The target is a heat-shock protein, or possibly one domain of it, from an unclassified member of Candidatus Omnitrophota: MWRFIMENEILKPTVCPNVLVKHDDKNEGLDVEVDLPAVDKNKIDLTLGESGFCVYAERDDEKYEGCFHLAHLVNKNKAKAKYENGLLKFNVPFKESIKEKNIRIE

The starting binder is a nanobody of 122 residues: QVQLVESGGGLVQAGGSLRLSCAASGSLSNLLGMGWYRQAPGKQRELVAVIFKGGVTLYADSVEGRSTISSDNAKNTVYLQLSSLKPEDTAVYYCNARLRNPLNPHNRDDYWGQGTQVTVSS

Co-folded model of the target and the binder:
Amino acid sequence: MWRFIMENEILKPTVCPNVLVKHDDKNEGLDVEVDLPAVDKNKIDLTLGESGFCVYAERDDEKYEGCFHLAHLVNKNKAKAKYENGLLKFNVPFKESIKEKNIRIE
Amino acid sequence: QVQLVESGGGLVQAGGSLRLSCAASGSLSNLLGMGWYRQAPGKQRELVAVIFKGGVTLYADSVEGRSTISSDNAKNTVYLQLSSLKPEDTAVYYCNARLRNPLNPHNRDDYWGQGTQVTVSS
């Protein structure tokens, strides 16, 4: 029984989810989409740092897990995620505005 | 090894507001997030809102725009502000804390509060 439980947890496959990252329309942050088909919304974990994020999710026959770098420093506060149609979506604002940073560089 | 103490439930009229609180104590070093779930009679327990490590929030569609989850990390406490309450929000609301399993870091442990009843009268 104990061995079966440990083997079952080890044998459940873990898959790295597909991720799409793009600048938002206002160029004030990043729009992130994580492909999590058929997951239990109740079992999504998302850890956001200033330069990356990690995601974990489960469905009946698979676990999704991955950590991803972001090419920009982001403000990790106040990000709101939404899960719809198998996609986890969130926007993270840049820690410094690209517009503000460009002005200062001049 | 984690204890969750809920407060703030009760009876409220439709259109009203409530603030739920959940204080966490115990071994919290592996905490990944805290949130609120609810269960109405005859229904499955469902997510209401969660705040993840790093500050990202996730809301159920049914409460989007009517709820705010927040945390006071110094007190290990999460709050759920519910507004514009409807009779269909009537449920037992459960606090949840999710931790990384220290023996198998790819696994998660869930801890639950005792639940607090929210009843919305028409």

The site is a mix of strands and loops, centred on target residues Lys41 to Leu48 and Lys76 to Tyr83. It offers exposed backbone, hydrophobic side chains such as Ile44 and Leu46, several lysines and the acidic Asp45. The nanobody meets it with its CDR2 and CDR3 loops and some framework residues. Numbering is sequential along each chain and follows no antibody scheme.

All structures and outcomes here come from computer prediction, with nothing measured in an experiment. Each variant is built from and compared with the best design so far, called the reference.

Q: Binder Lys53, in CDR2, rests against target Thr47 and forms a backbone hydrogen bond with Leu48. What does Lys53→Leu do?

A: Predicted affinity is far lower, and no reliable binding pose emerges. Leucine could make the same backbone bond, so the cause probably lies in the side chain. A branched hydrophobic group may suit this spot less well than a flexible, charged one.

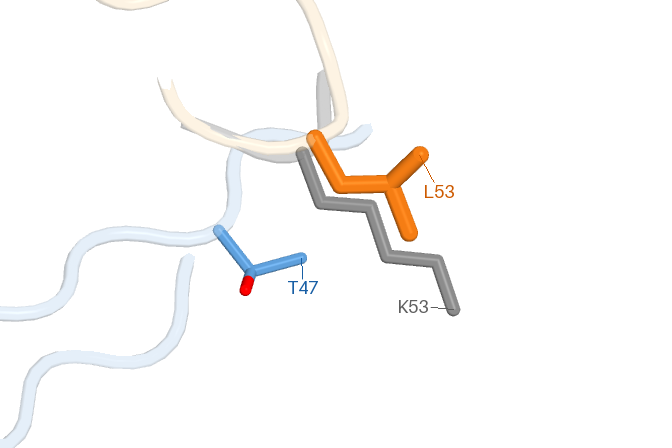
Lys53→Leu beside target Thr47, with the old side chain in gray, the new one in orange and the target in blue. Each close-up shows one of several predicted models, with close polar atoms joined by dashes; the text counts only contacts that most of the models share.

Q: Next door, binder Phe52 lies against target Ile44, Asp45 and Leu46. How does Phe52→Pro fare?

A: It ranks far lower, with no dependable placement on the target. Proline removes the aromatic face and restricts the backbone, and either could unsettle CDR2.

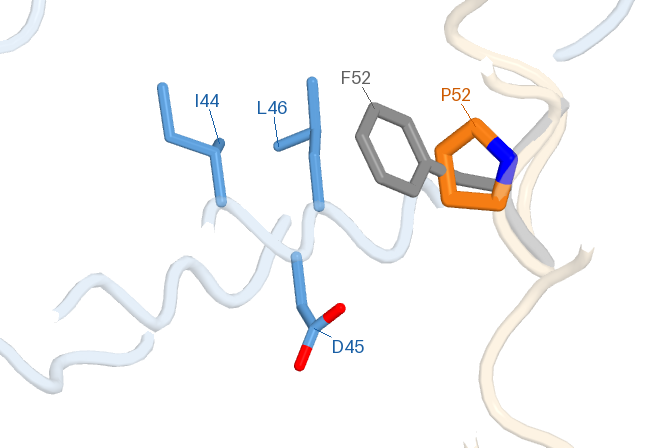
Phe52→Pro with target Ile44, Asp45 and Leu46.

Q: In CDR3, binder Arg98 forms a salt bridge with target Asp45 and a hydrogen bond to the backbone of Lys43, leaning on both residues. What follows from Arg98→Val?

A: The predicted effect is strongly negative, and the pose becomes uncertain. Short, uncharged valine can supply neither polar interaction, which likely explains the loss.

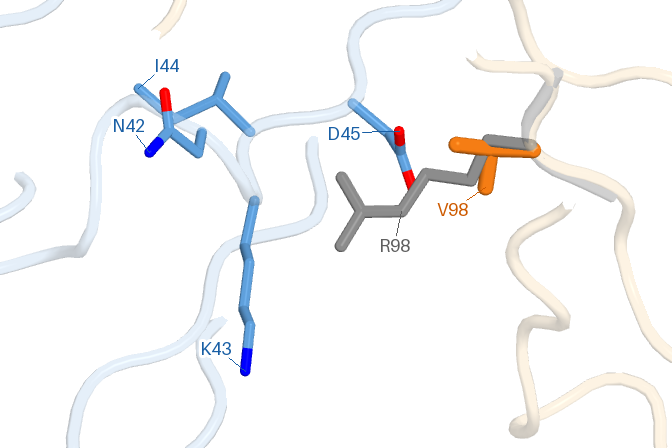
Arg98→Val alongside target residues Asn42 to Asp45.

Q: What about Arg98→Met, which puts a longer, unbranched side chain in place of the arginine facing target Lys43 and Asp45?

A: This variant also ranks far below the reference and lacks a trustworthy pose. Methionine mimics arginine's flexible stem without its charged tip, suggesting that length alone is insufficient.

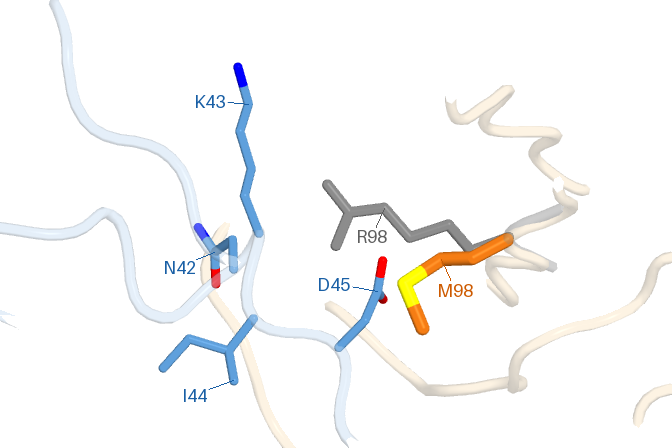
Arg98→Met near target Lys43 and Asp45.

Q: Binder Leu58, in CDR2, sits among target Lys41, Ala81 and Lys82. What is the effect of Leu58→Phe?

A: Predicted affinity is much lower, and the complex cannot be modelled with confidence. Both side chains are hydrophobic, so shape is the likely problem: the rigid ring may crowd a space that accommodates leucine.

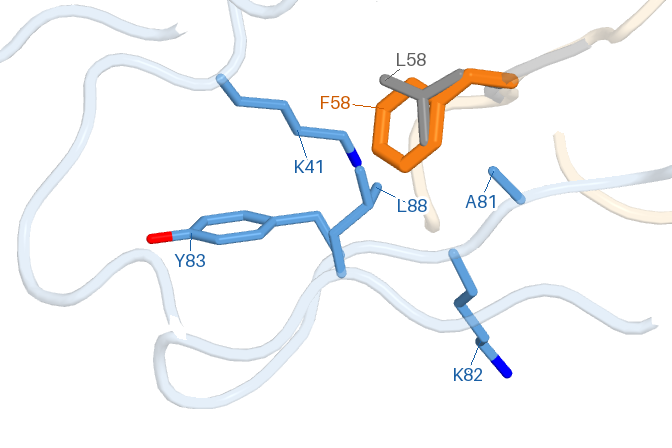
Leu58→Phe among target Lys41, Ala81, Lys82, Tyr83 and Leu88.

Q: Phe52→Met swaps the binder's ring over target Ile44, Asp45 and Leu46 for a flexible chain. Where does it rank?

A: Far lower, and without a convincing pose. Methionine keeps the hydrophobic character and avoids proline's backbone restrictions, so the flat ring itself appears to matter.

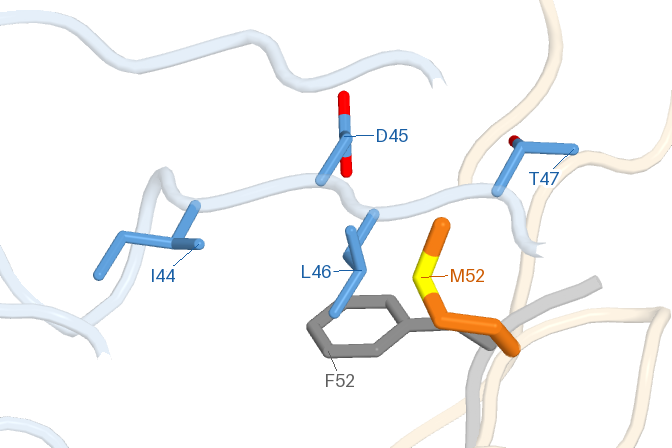
Phe52→Met beside target residues Ile44 to Thr47.

Q: Phe52→Trp enlarges the ring that meets those same target residues, Ile44 to Leu46. What happens?

A: Predicted affinity is higher, and this variant becomes the reference. Trp52 keeps phenylalanine's packing partners and adds a hydrogen bond to the backbone of target Ile44. The gain plausibly comes from the indole ring, which combines a broad aromatic surface with an NH donor that phenylalanine lacks.

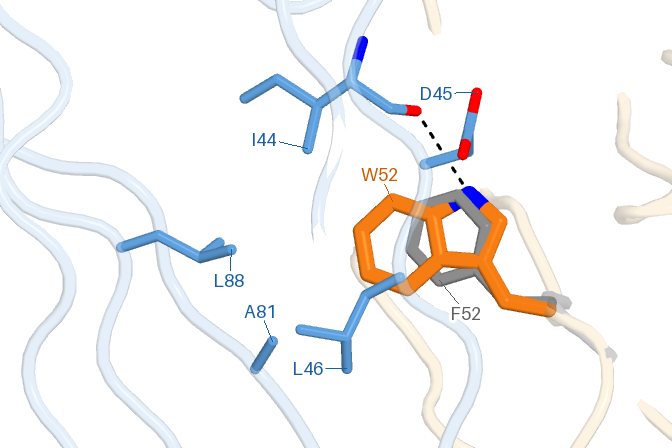
Phe52→Trp with target Ile44, Asp45, Leu46, Ala81 and Leu88.

Q: Binder Thr57, in CDR2, pairs its backbone with those of target Ala79 and Ala81. With Trp52 in place, what does Thr57→Pro do?

A: The change has a large negative predicted effect and leaves the binder's position unresolved. Proline has no backbone NH to donate and fits poorly into paired strands, so it probably disrupts these hydrogen bonds.

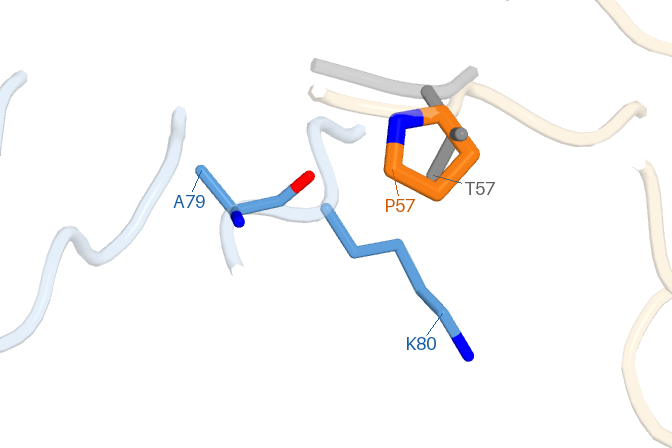
Thr57→Pro next to target Ala79 and Lys80.

Q: In the Trp52 reference, binder Arg98 still bonds to the backbone of target Lys43 and pairs with Asp45. How does Arg98→Val behave in this setting?

A: Again it ranks far lower, with no reliable pose. The gain at position 52 apparently cannot compensate for losing arginine's interactions.

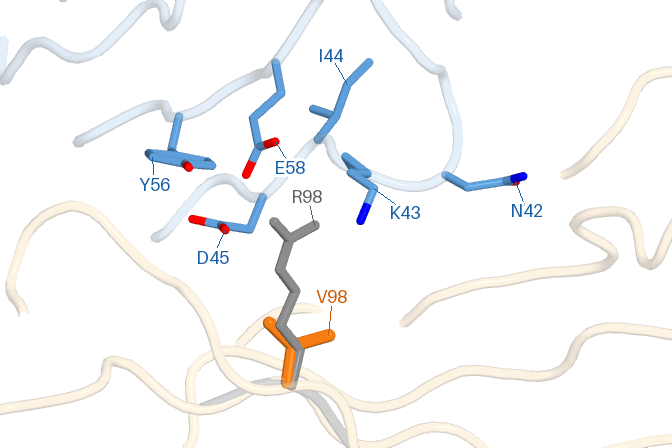
Arg98→Val with target Asn42 to Asp45, Tyr56 and Glu58.

Q: Binder Thr57 engages target Ala79 and Ala81 through its main chain. What comes of Thr57→Tyr?

A: The predicted effect is positive, and the reference now carries both Trp52 and Tyr57. Tyrosine preserves the backbone pairing while settling against target Lys78, Ala79 and Lys80. Elsewhere, binder Gly55 gains a backbone hydrogen bond with target Ala79, and the backbone of framework Ile69 bonds to target Lys78.

Lysines have long hydrocarbon stems that make good surfaces for a ring, and this added packing may steady the whole segment.

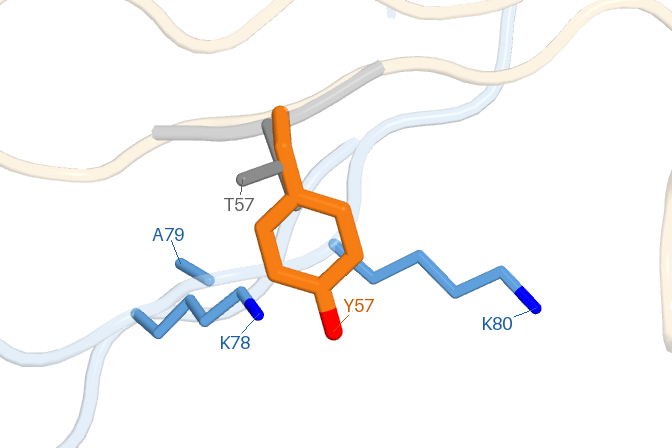
Thr57→Tyr beside target Lys78, Ala79 and Lys80.

Q: Binder Tyr57 now covers target Lys78, Ala79 and Lys80. How does Tyr57→His compare?

A: Predicted affinity is about the same, so the reference keeps tyrosine. Histidine retains the packing and backbone pairing and adds a hydrogen bond to the backbone of target Ala79. Meanwhile, the bonds from binder Ile69 to target Lys78 and from binder Arg98 to target Lys43 disappear. These differences may offset each other, and either ring seems adequate here.

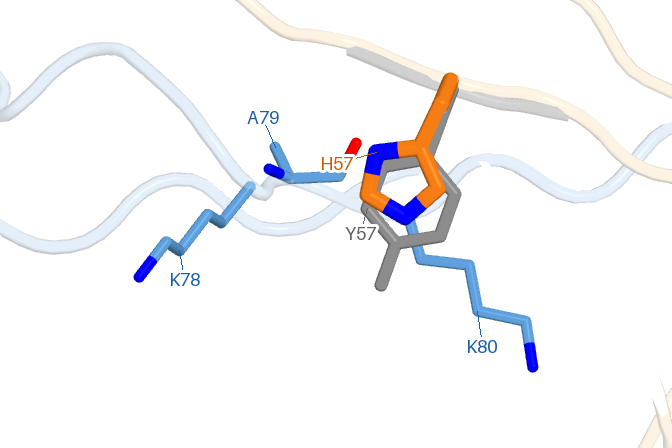
Tyr57→His with target Lys78, Ala79 and Lys80.

Q: Binder Arg108, in CDR3, contacts target Tyr56 and Asp45, forming a salt bridge with the latter. What is the result of Arg108→His?

A: The variant ranks far lower. Histidine still touches both residues, but a hydrogen bond to Asp45 replaces the salt bridge. Binder Arg98 also loses its hold on target Lys43, although the backbone of binder Tyr59 gains a bond to target Lys41. Histidine is shorter and mostly neutral, which suggests that Asp45 is better served by arginine's reach and full charge.

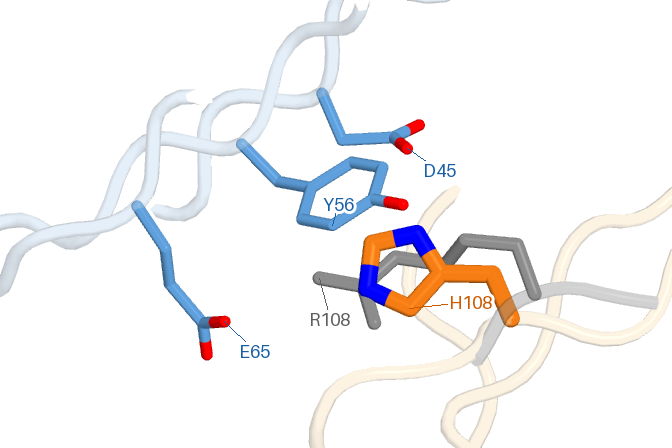
Arg108→His near target Asp45, Tyr56 and Glu65.

Q: Binder Gly54, in CDR2, only grazes target Leu48, Lys76 and Asn77. What does adding a side chain through Gly54→Thr do?

A: Predicted affinity is sharply lower, and no clear binding arrangement is found. Such light contacts do not explain the result. The loop may need a backbone shape that favors glycine, or it may have no room for threonine.

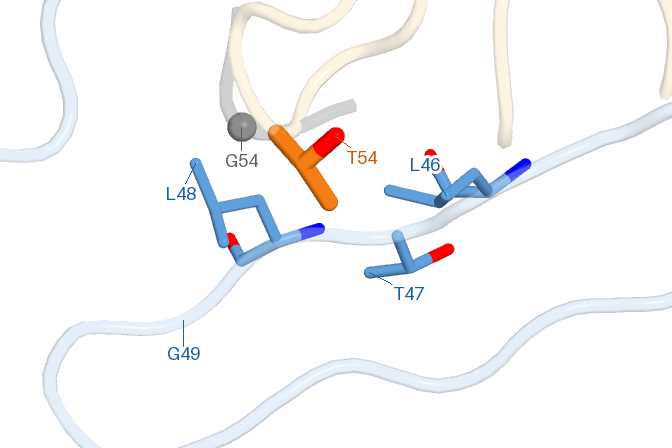
Gly54→Thr alongside target residues Leu46 to Gly49.

Q: Arg98→Tyr replaces the binder's partner for target Lys43 and Asp45 with a ring bearing a hydroxyl. How does it fare?

A: The predicted effect is strongly negative, with the pose left in doubt. Tyrosine can donate a hydrogen bond, but it presumably cannot stand in for a positive charge beside Asp45.

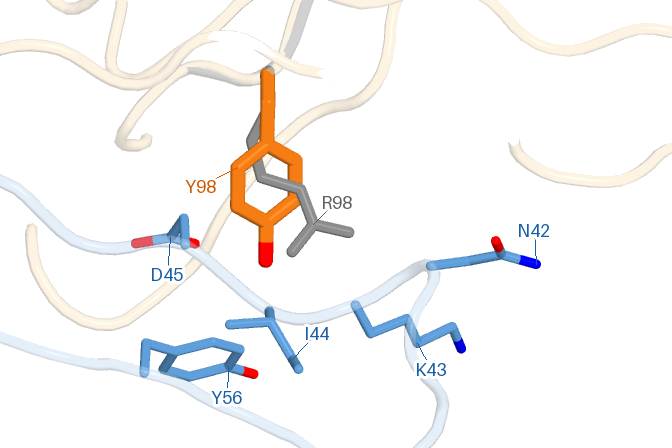
Arg98→Tyr with target Asn42 to Asp45 and Tyr56.

Q: In the current reference, binder Trp52 bonds to the backbone of target Ile44 and contacts Ile44, Asp45, Leu46 and Leu88. What about Trp52→Leu?

A: It ranks much lower and cannot be placed reliably. Leucine offers neither a flat ring nor a side-chain donor. As with methionine, hydrophobicity alone seems to fall short.

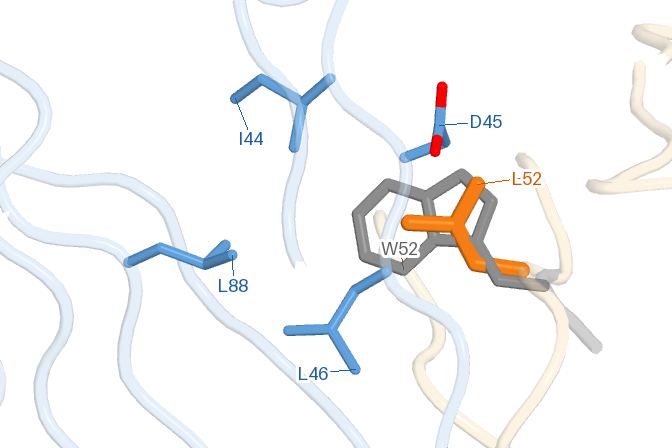
Trp52→Leu among target Ile44, Asp45, Leu46 and Leu88.

Q: Trp52→Phe restores the binder's original ring at that same patch, now with Tyr57 present. Where does this combination stand?

A: Its predicted affinity is far lower than the reference's. Phenylalanine still meets target Ile44, Asp45 and Leu46, but the Ile44 hydrogen bond and the Leu88 contact are gone. Binder Ile69 also loses its bond to target Lys78, and binder Arg98 disengages from target Lys43. Tryptophan may therefore help seat other parts of the interface as well as its own.

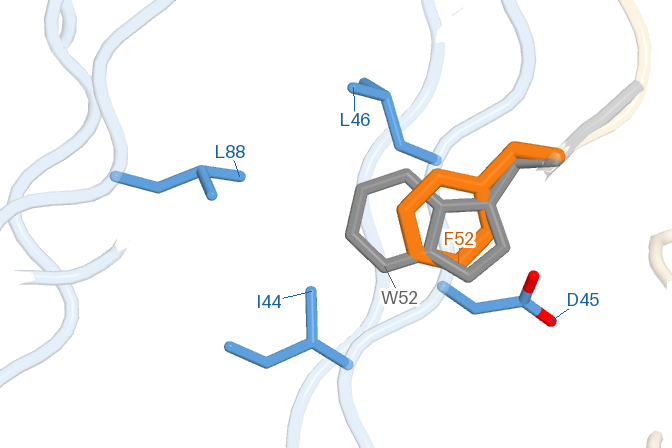
Trp52→Phe with target Ile44, Asp45, Leu46 and Leu88.

Q: Binder Leu32, in CDR1, makes only glancing contact with target Asp45 and Thr47. What happens with Leu32→Tyr?

A: The variant ranks far lower, and its pose is uncertain. The direct contacts offer little explanation, though the larger ring might disturb the binder's neighboring loops.

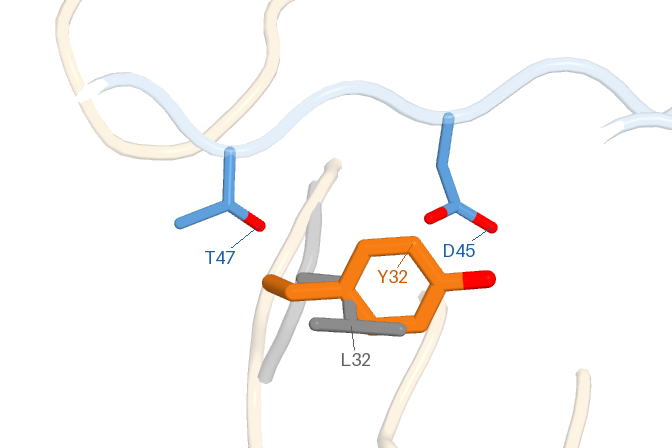
Leu32→Tyr near target Asp45 and Thr47.

Q: Arg98→Trp puts an indole where the binder's arginine meets target Lys43 and Asp45. What is the effect?

A: Predicted affinity is much lower, with no credible pose. Bulk and an NH donor do not appear to replace a long, positively charged side chain, in keeping with the valine, methionine and tyrosine variants.

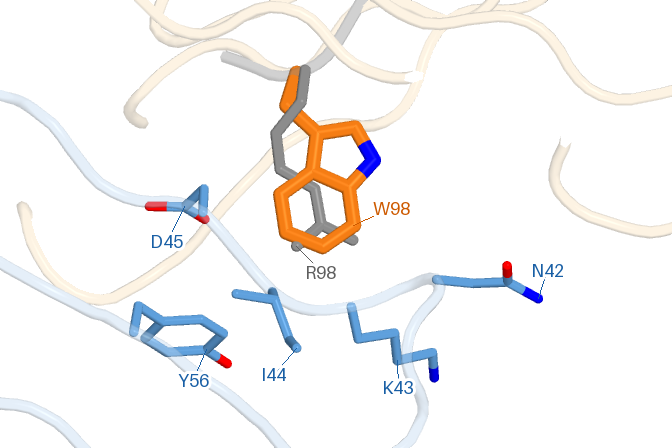
Arg98→Trp with target Asn42 to Asp45 and Tyr56.

The best design overall carries Phe52→Trp and Thr57→Tyr: QVQLVESGGGLVQAGGSLRLSCAASGSLSNLLGMGWYRQAPGKQRELVAVIWKGGVYLYADSVEGRSTISSDNAKNTVYLQLSSLKPEDTAVYYCNARLRNPLNPHNRDDYWGQGTQVTVSS

It ranks far higher than the starting nanobody, and its interface is predicted with moderate confidence.

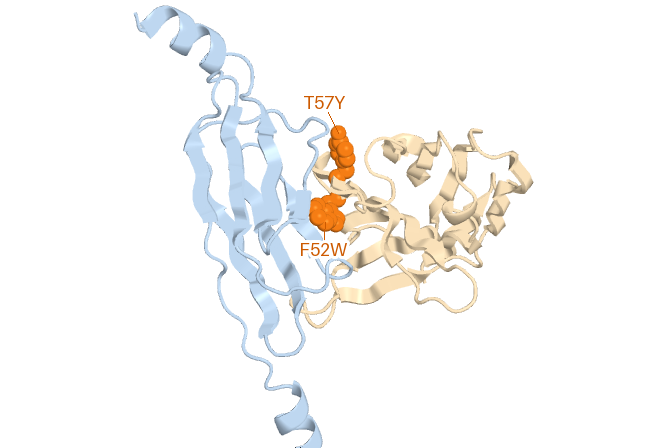
The whole final complex, with the target in pale blue, the binder in pale orange and the changed side chains, Trp52 and Tyr57, as orange spheres.

Against this target, the predictions favor a binder whose CDR2 pairs with the backbone of target Leu48, Ala79 and Ala81 and adds aromatic packing nearby. Binder position 52 does best with tryptophan, which covers target Ile44 to Leu46 and donates a hydrogen bond. Position 57 favors a ring against target Lys78 to Lys80, with tyrosine and histidine about equal. In CDR3, the predictions favor arginine at both 98 and 108, each paired with target Asp45.

The changes to avoid are those that remove either positive charge, put a smaller or nonaromatic residue at 52, or introduce proline at 57. Extra bulk is no general remedy, since phenylalanine at 58, threonine at 54 and tyrosine at 32 all rank far lower, as does trading lysine for leucine at 53. With only one alternative tried at each of those positions, the predictions favor keeping the binder's Leu32, Lys53, Gly54 and Leu58.